The target is the N-terminal SAM-like domain of a bacterial phage integrase: MQDDVYDKASEEIRTANALVLDEFGRWLEESKLSENTISNHVSNIDFYINEFLLYEELTTPEEGMFKVGGFLGFWFIKKAMWASAASLKSCAASLKKFYTFMADKGRVDKEDLRLMKREIKADMPEWLATLARYDDPDTDLDDVWVY

The starting binder is a nanobody, numbered sequentially along its chain: QVQLVESGGGLVQAGDSLRLSCAASGRTIRYYDVGWFRQALGKEREFVAVINFNGGSTYYTDSVKGRFTISRDNAKNTVYLQMNSLKPEDTAVYYCARQRAGLKGPLIGPEDYDYWGQGTQVTVSS

Predicted structure:
Amino acid sequence: MQDDVYDKASEEIRTANALVLDEFGRWLEESKLSENTISNHVSNIDFYINEFLLYEELTTPEEGMFKVGGFLGFWFIKKAMWASAASLKSCAASLKKFYTFMADKGRVDKEDLRLMKREIKADMPEWLATLARYDDPDTDLDDVWVY
Amino acid sequence: QVQLVESGGGLVQAGDSLRLSCAASGRTIRYYDVGWFRQALGKEREFVAVINFNGGSTYYTDSVKGRFTISRDNAKNTVYLQMNSLKPEDTAVYYCARQRAGLKGPLIGPEDYDYWGQGTQVTVSS
Repeated sequence: MQDDVYDKASEEIRTANALVLDEFGRWLEESKLSENTISNHVSNIDFYINEFLLYEELTTPEEGMFKVGGFLGFWFIKKAMWASAASLKSCAASLKKFYTFMADKGRVDKEDLRLMKREIKADMPEWLATLARYDDPDTDLDDVWVY
Repeated sequence: QVQLVESGGGLVQAGDSLRLSCAASGRTIRYYDVGWFRQALGKEREFVAVINFNGGSTYYTDSVKGRFTISRDNAKNTVYLQMNSLKPEDTAVYYCARQRAGLKGPLIGPEDYDYWGQGTQVTVSS
């Protein structure tokens, strides 16, 4: 009974996410971006809104704008098998593009978007350092995330 | 959630041709690479072919080069595998699969894919 309610709510969000991703892809196609860049942005945001935001909670893309730091600074580093400096920077670029699209459609607040972009810029060096510590075989895992 | 449905399998004789289809529903696959794998009875699933998201590049396992052609029609949300000059060794269940979200790479291993079809049986008799 509880599992059925959760599963239906998850399916509803995933259905809405599929429409958002299709709209995002079309919005990107109106720009001068290469097809490969567009494919990368859509693929990265699919991972964010469907794998990360729905991992243990039912979080909408709108709510997800406030979880970007936890994703880039912790979850992606720990959970994505392909995580690298390049892929982390690629995801950050995609998140900035996606939430710009969401703001253009009136789905997130433009001031909140500005703050999210400032967080990414300010924290990116520490996120890259955290990734480097996580990948270093000489680092104690207790030392990767410093409080 | 994307669903992939293979069709076009069947029983044929050596030398015949078949065309497999992989139709996607629920979500578009136009931004994703798509691969074909096959699994013969008692064997592990093996890579057959992959096509990139816009059809600009393809890659094949050695045993099917020159005989199989992978293609896609993004307007129909569908990927195809044209199989010519079929051999008994081609007998297997054929699966299509979509590139794992967020991943870029050679995409020749099953772990590189996040959604799989149910499979379609191809049987080639001598």

All structures and outcomes here are computed predictions about the binding interface, not measurements.

Would Q99E/A101P/Y113F, all in the binder's CDR3 loop, make binding worse or better? A101 rests against target D46 and F47, while Q99 and Y113 have no steady contact. Worse, the prediction says, so the starting design remains the baseline. The variant cannot be placed reliably on the target, which leaves the cause open, although a new glutamate may be unwelcome near an acidic surface.

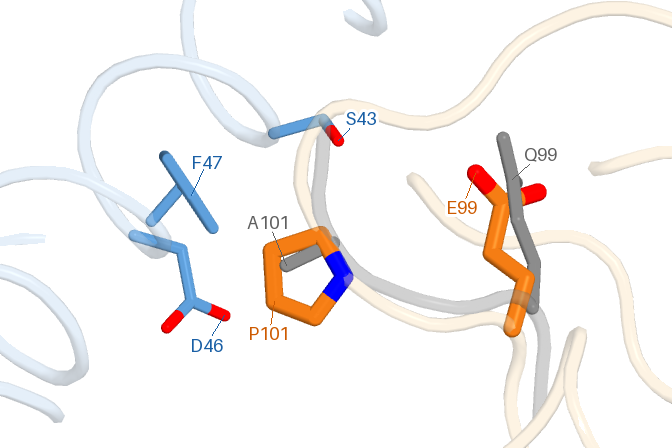
A101P and Q99E with target S43, D46 and F47, showing old side chains in gray, new ones in orange and target residues in blue. Here and below, any dashes link polar atoms that lie close in one sampled model; the text follows the consensus of the predictions, so the two can differ.

If F53H/K104L went into the binder, would the complex be more or less stable? F53 in CDR2 lies against target E35, N36 and S39, and K104 in CDR3 touches target N40. Much less stable, by prediction. No convincing binding position emerges; perhaps the smaller, more polar histidine covers that stretch of helix poorly, though losing the lysine could also matter.

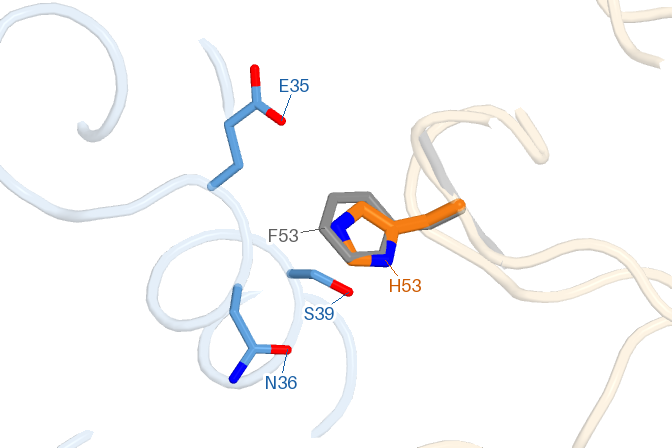
F53H, overlaid on the baseline pose, with target E35, N36 and S39.

Does F53G/A101F/G102E leave binding better or worse than the baseline? Besides F53 and A101 with their helix contacts, this trial replaces G102, whose backbone hydrogen-bonds to target S43 and W82. Predicted binding is far worse, with no dependable pose. Plausibly, the swaps strip away useful surface in CDR2 while crowding CDR3 where its backbone approaches the target.

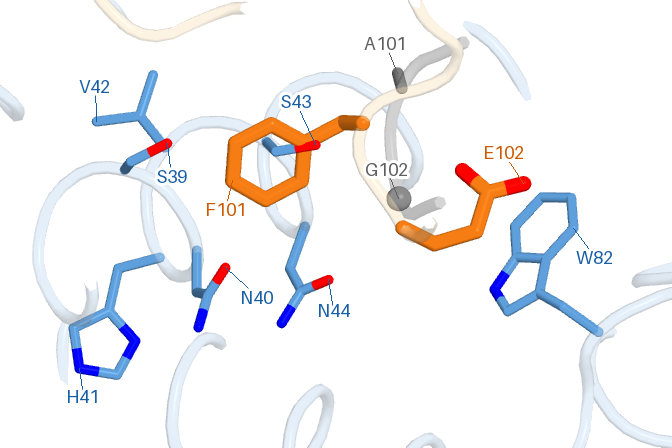
A101F and G102E, overlaid on the baseline pose, with target S39 through N44 and W82.

What is the expected effect of R30K/A101F/K104H? R30 in CDR1 forms a salt bridge with target E29, A101 meets target D46 and F47, and K104 meets target N40. Binding is expected to diminish sharply, and the arrangement of the complex is uncertain. A second loss involving A101F suggests limited room for a ring there, but neither trial isolates it.

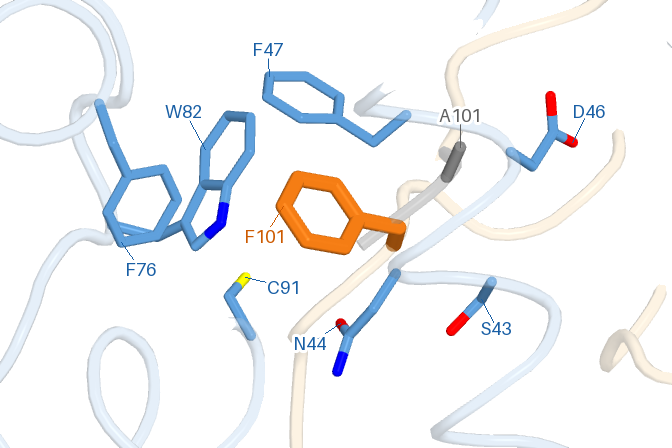
A101F among target residues including S43, D46, F47 and W82.

Is binding lost with F53P/A101P/E111G? F53 covers target E35, N36 and S39, A101 touches target D46 and F47, and E111 has no lasting contact. Yes, predicted binding declines. P101 keeps alanine's partners, but P53 reaches only S39. Binder N54 still touches target E35 but loses its hydrogen bond, and the binder also loses Y31's backbone bond to target S39 and R100's contact with target W82. A looser fit around CDR2 is a likely contributor.

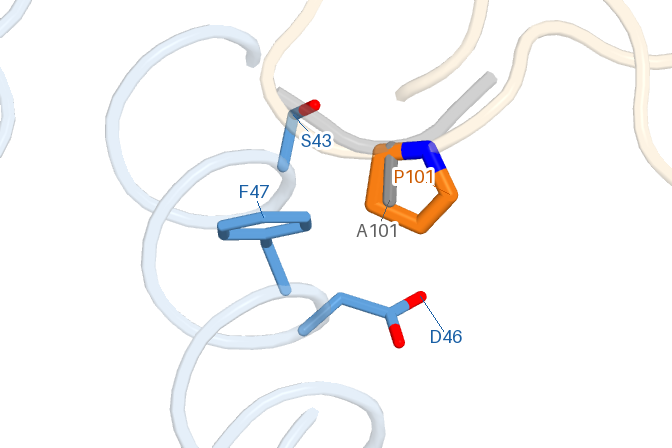
A101P beside target S43, D46 and F47.

Is binding enhanced by R30Y/Y32H in CDR1? R30 pairs with target E29, while Y32 leans on target S43 and hydrogen-bonds to D46. No, it is predicted to be greatly diminished. There is no trustworthy pose to inspect, but histidine is shorter than tyrosine and may fail to reach D46.

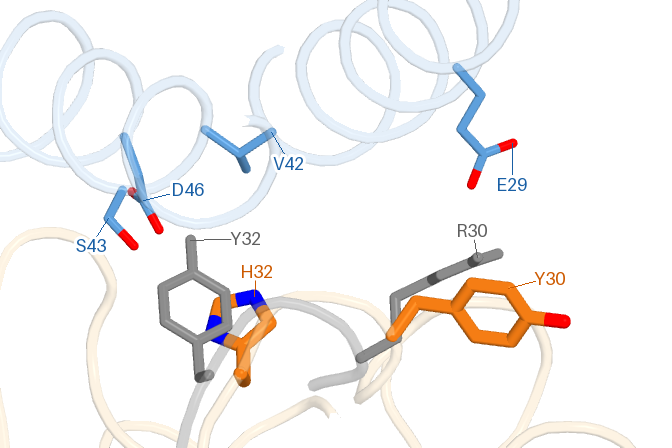
Y32H and R30Y with target E29, V42, S43 and D46.

Would R27W/R30N make this nanobody worse or better at binding? R27 touches target A18 and forms a salt bridge with D46, and R30 forms another with target E29. Better, according to the prediction, and both swaps enter the baseline.

W27 only grazes A18, and N30 has no steady partner. Elsewhere, binder T28 now meets target D22, Y31 hydrogen-bonds to the backbone of target R26, and Y32 shifts its packing from target S43 to D46. Binder R100 leaves target W82, and G102 loses its backbone-to-backbone bond with target S43. The gain may come from CDR1 settling differently, though neither swap can be credited alone. Exposed salt bridges often contribute little, because their charges are already well accommodated by water.

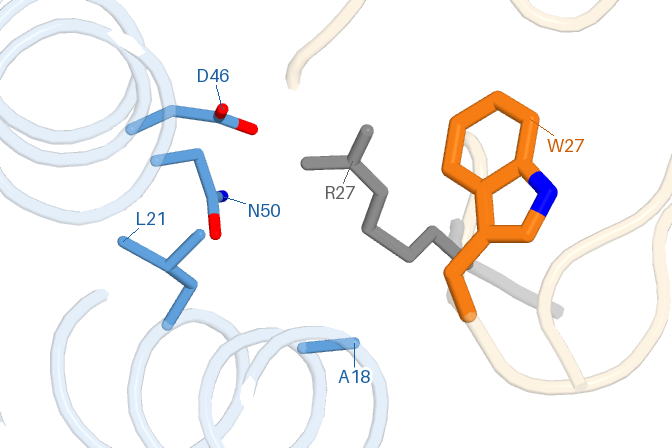
R27W with target A18, L21, D46 and N50.

With T28H/Y31F/F53Q, would the complex be more or less stable? T28 touches target D22, and F53 covers target E35, N36 and S39. Y31 nestles among target G25, I38, S39 and V42, with hydrogen bonds to R26, E29 and S39. Far less stable, in the prediction, and without a reliable pose. Phenylalanine lacks tyrosine's hydrogen-bonding hydroxyl, a plausible cost, although the other swaps may share the blame.

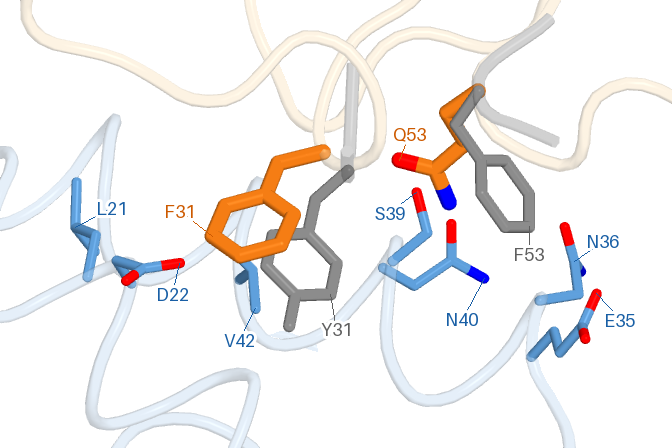
Y31F and F53Q, overlaid on the baseline pose, with target residues including D22, E35, S39 and V42.

Does T28S/Q99R/A101P leave the nanobody binding better or worse than the baseline? T28 rests on target D22, Q99 has no steady partner, and A101 touches target D46 and F47. Predicted binding is better, and all three swaps are carried forward.

S28 stays against D22 and adds a hydrogen bond to it. P101 sits on target S43 and D46, while R99 makes no lasting contact. The new bond may help, proline may stiffen the loop, and arginine may complement the target's negative charge from a distance. A101P also appears in two earlier losses, so a losing combination need not condemn each of its members.

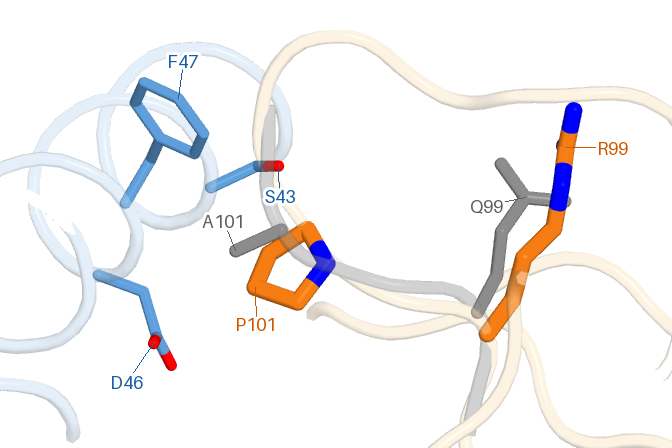
A101P and Q99R with target S43, D46 and F47.

What should we expect from Y32N/F53R? Y32 both touches and hydrogen-bonds to target D46, and F53 lies across target E35, N36 and S39. Binding is expected to fall steeply. No credible pose is found, but asparagine may be too short for D46, and a flexible arginine may replace a flat ring poorly, even beside acidic E35.

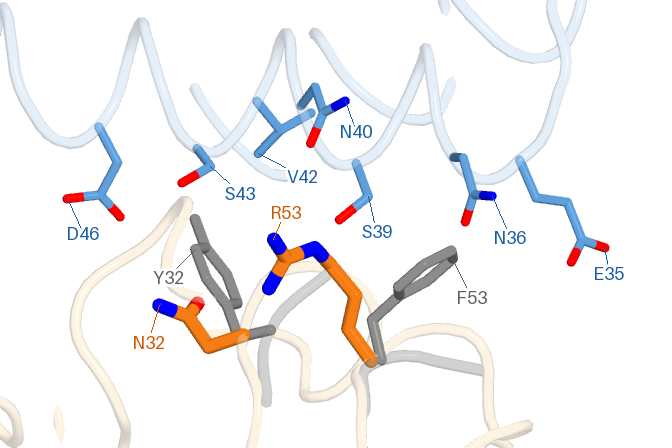
F53R and Y32N, overlaid on the baseline pose, with target residues including E35, N36, S39 and D46.

Is binding lost with G26T/F53W/R98K? G26 just brushes target A18, F53 occupies its patch around target N36, and R98 forms a salt bridge with target D46. Yes, predicted binding drops heavily, and the binder's placement is unclear. Keeping an aromatic ring and a positive charge may not suffice when shape matters: tryptophan is bulkier, and lysine lacks arginine's forked hydrogen-bonding tip.

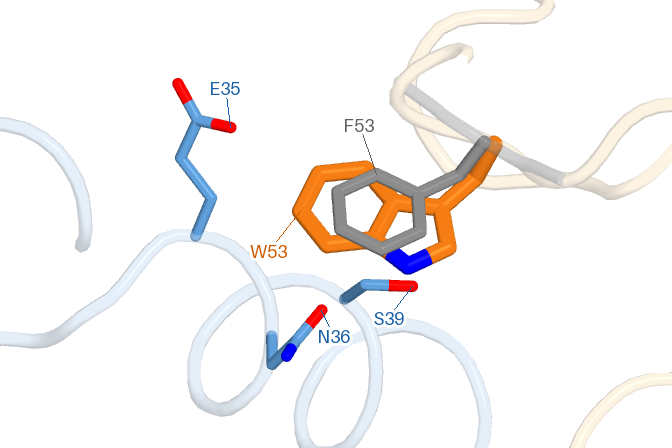
F53W, overlaid on the baseline pose, with target E35, N36 and S39.

Does G102Q/L103F enhance binding? G102 makes a backbone hydrogen bond to target S43, and L103 makes one to target W82 while also resting against it. No, computed binding is much diminished. Without a dependable pose the reason is a guess, but both swaps add bulk where CDR3 seems to fit closely.

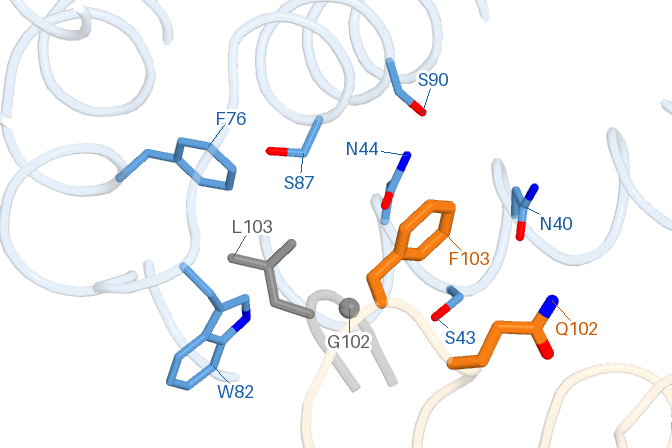
G102Q and L103F, overlaid on the baseline pose, with target residues including N40, S43, N44 and W82.

Would Y32N/P101I/L103Y make binding worse or better? Y32 bonds to target D46, P101 contacts target S43 and D46, and L103 lies against target W82. Far worse, the prediction says, with no well-defined complex. The shorter residue at 32 may again miss D46, and the larger CDR3 side chains may disturb the loop.

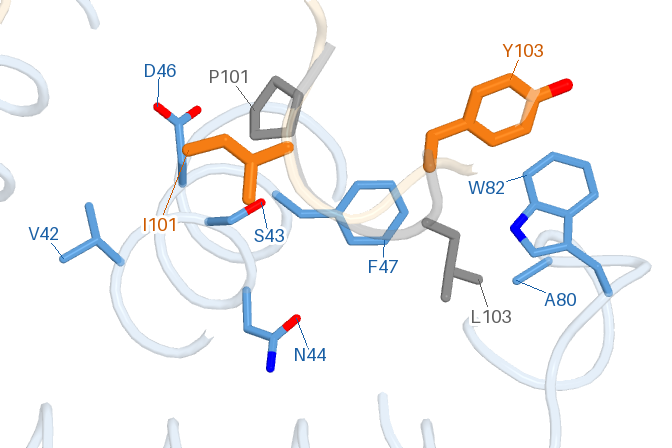
P101I and L103Y, overlaid on the baseline pose, with target residues including S43, D46, F47 and W82.

If the binder carried S28R/Y31R/G102K, would the complex be more or less stable? S28 bonds to target D22, Y31 sits between target G25 and V42, and G102 bonds to target S43. It is predicted to be much less stable, and no clear pose emerges. Added positive charge apparently cannot make up for replacing a well-seated ring and two small residues with long side chains.

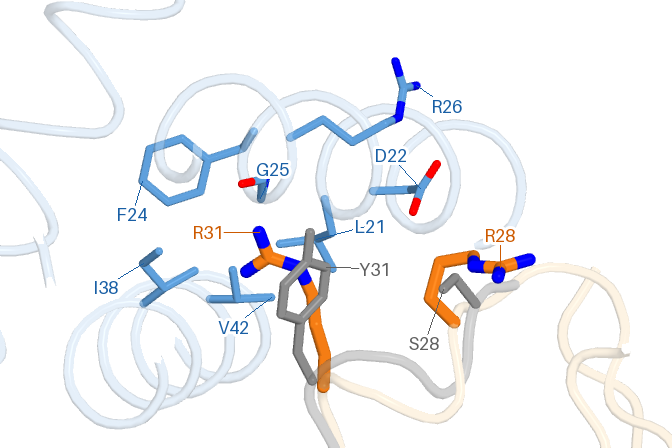
Y31R and S28R, overlaid on the baseline pose, with target residues including D22, G25, I38 and V42.

Is binding better or worse than the baseline with G26I/S28Q/L103I? G26 skims target A18, S28 hydrogen-bonds to target D22, and L103 has both packing and a backbone bond with target W82. Worse, by prediction. I26 reaches target T15, Q28 still touches D22, and I103 contacts target F47 and W82. However, the hydrogen bonds to D22 and W82 disappear, as does binder Y31's bond to the backbone of target R26. The extra packing seems not to repay those losses.

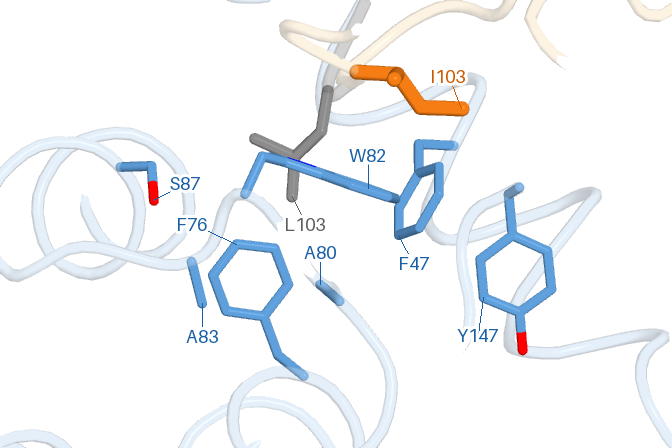
L103I among target residues including F47, F76, A80 and W82.

What effect is F53N/L103D expected to have? F53 covers target E35, N36 and S39, and L103 rests on target W82. Binding is expected to weaken greatly. The variant has no reliable placement, but trading two hydrophobic side chains for small polar ones probably sacrifices packing at both patches.

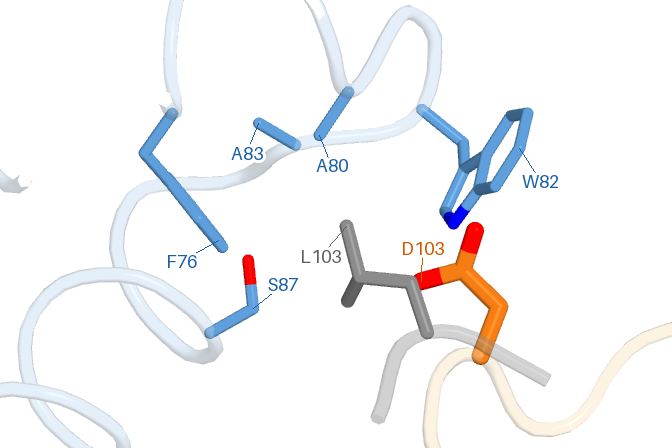
L103D, overlaid on the baseline pose, with target F76, A80, W82, A83 and S87.

The best design overall carries R27W/T28S/R30N/Q99R/A101P and is predicted to bind far better than the start, with moderate confidence in its modelled interface.

Its sequence is: QVQLVESGGGLVQAGDSLRLSCAASGWSINYYDVGWFRQALGKEREFVAVINFNGGSTYYTDSVKGRFTISRDNAKNTVYLQMNSLKPEDTAVYYCARRRPGLKGPLIGPEDYDYWGQGTQVTVSS

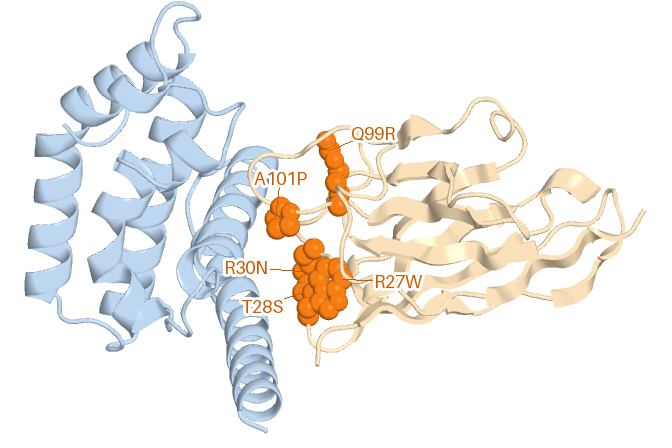
The final complex, with the target in pale blue, the binder in pale orange and side chains that differ from the start as orange spheres.

Against this largely helical surface, the predictions favor close fit and well-placed hydrogen bonds. In CDR1, that means a small hydroxyl side chain at 28 for target D22, and tyrosine at 31 to lie among target G25, I38, S39 and V42 while bonding to R26 and E29. Binder Y32 and R98 supply a hydrogen bond and a salt bridge to target D46. In CDR2, phenylalanine at 53 covers target E35, N36 and S39, with binder N54 bonding to E35. In CDR3, they favor a compact proline at 101 against target S43 and D46, glycine at 102 for a backbone bond to S43, and leucine at 103 against target W82.

The starting salt bridges from binder positions 27 and 30 appear dispensable. The predictions discourage replacing the binder's Y31, Y32, F53 or L103, or putting large side chains at 28, 101 or 102. Because every trial combines swaps, these preferences are inferences from recurring patterns and are not established for any single position.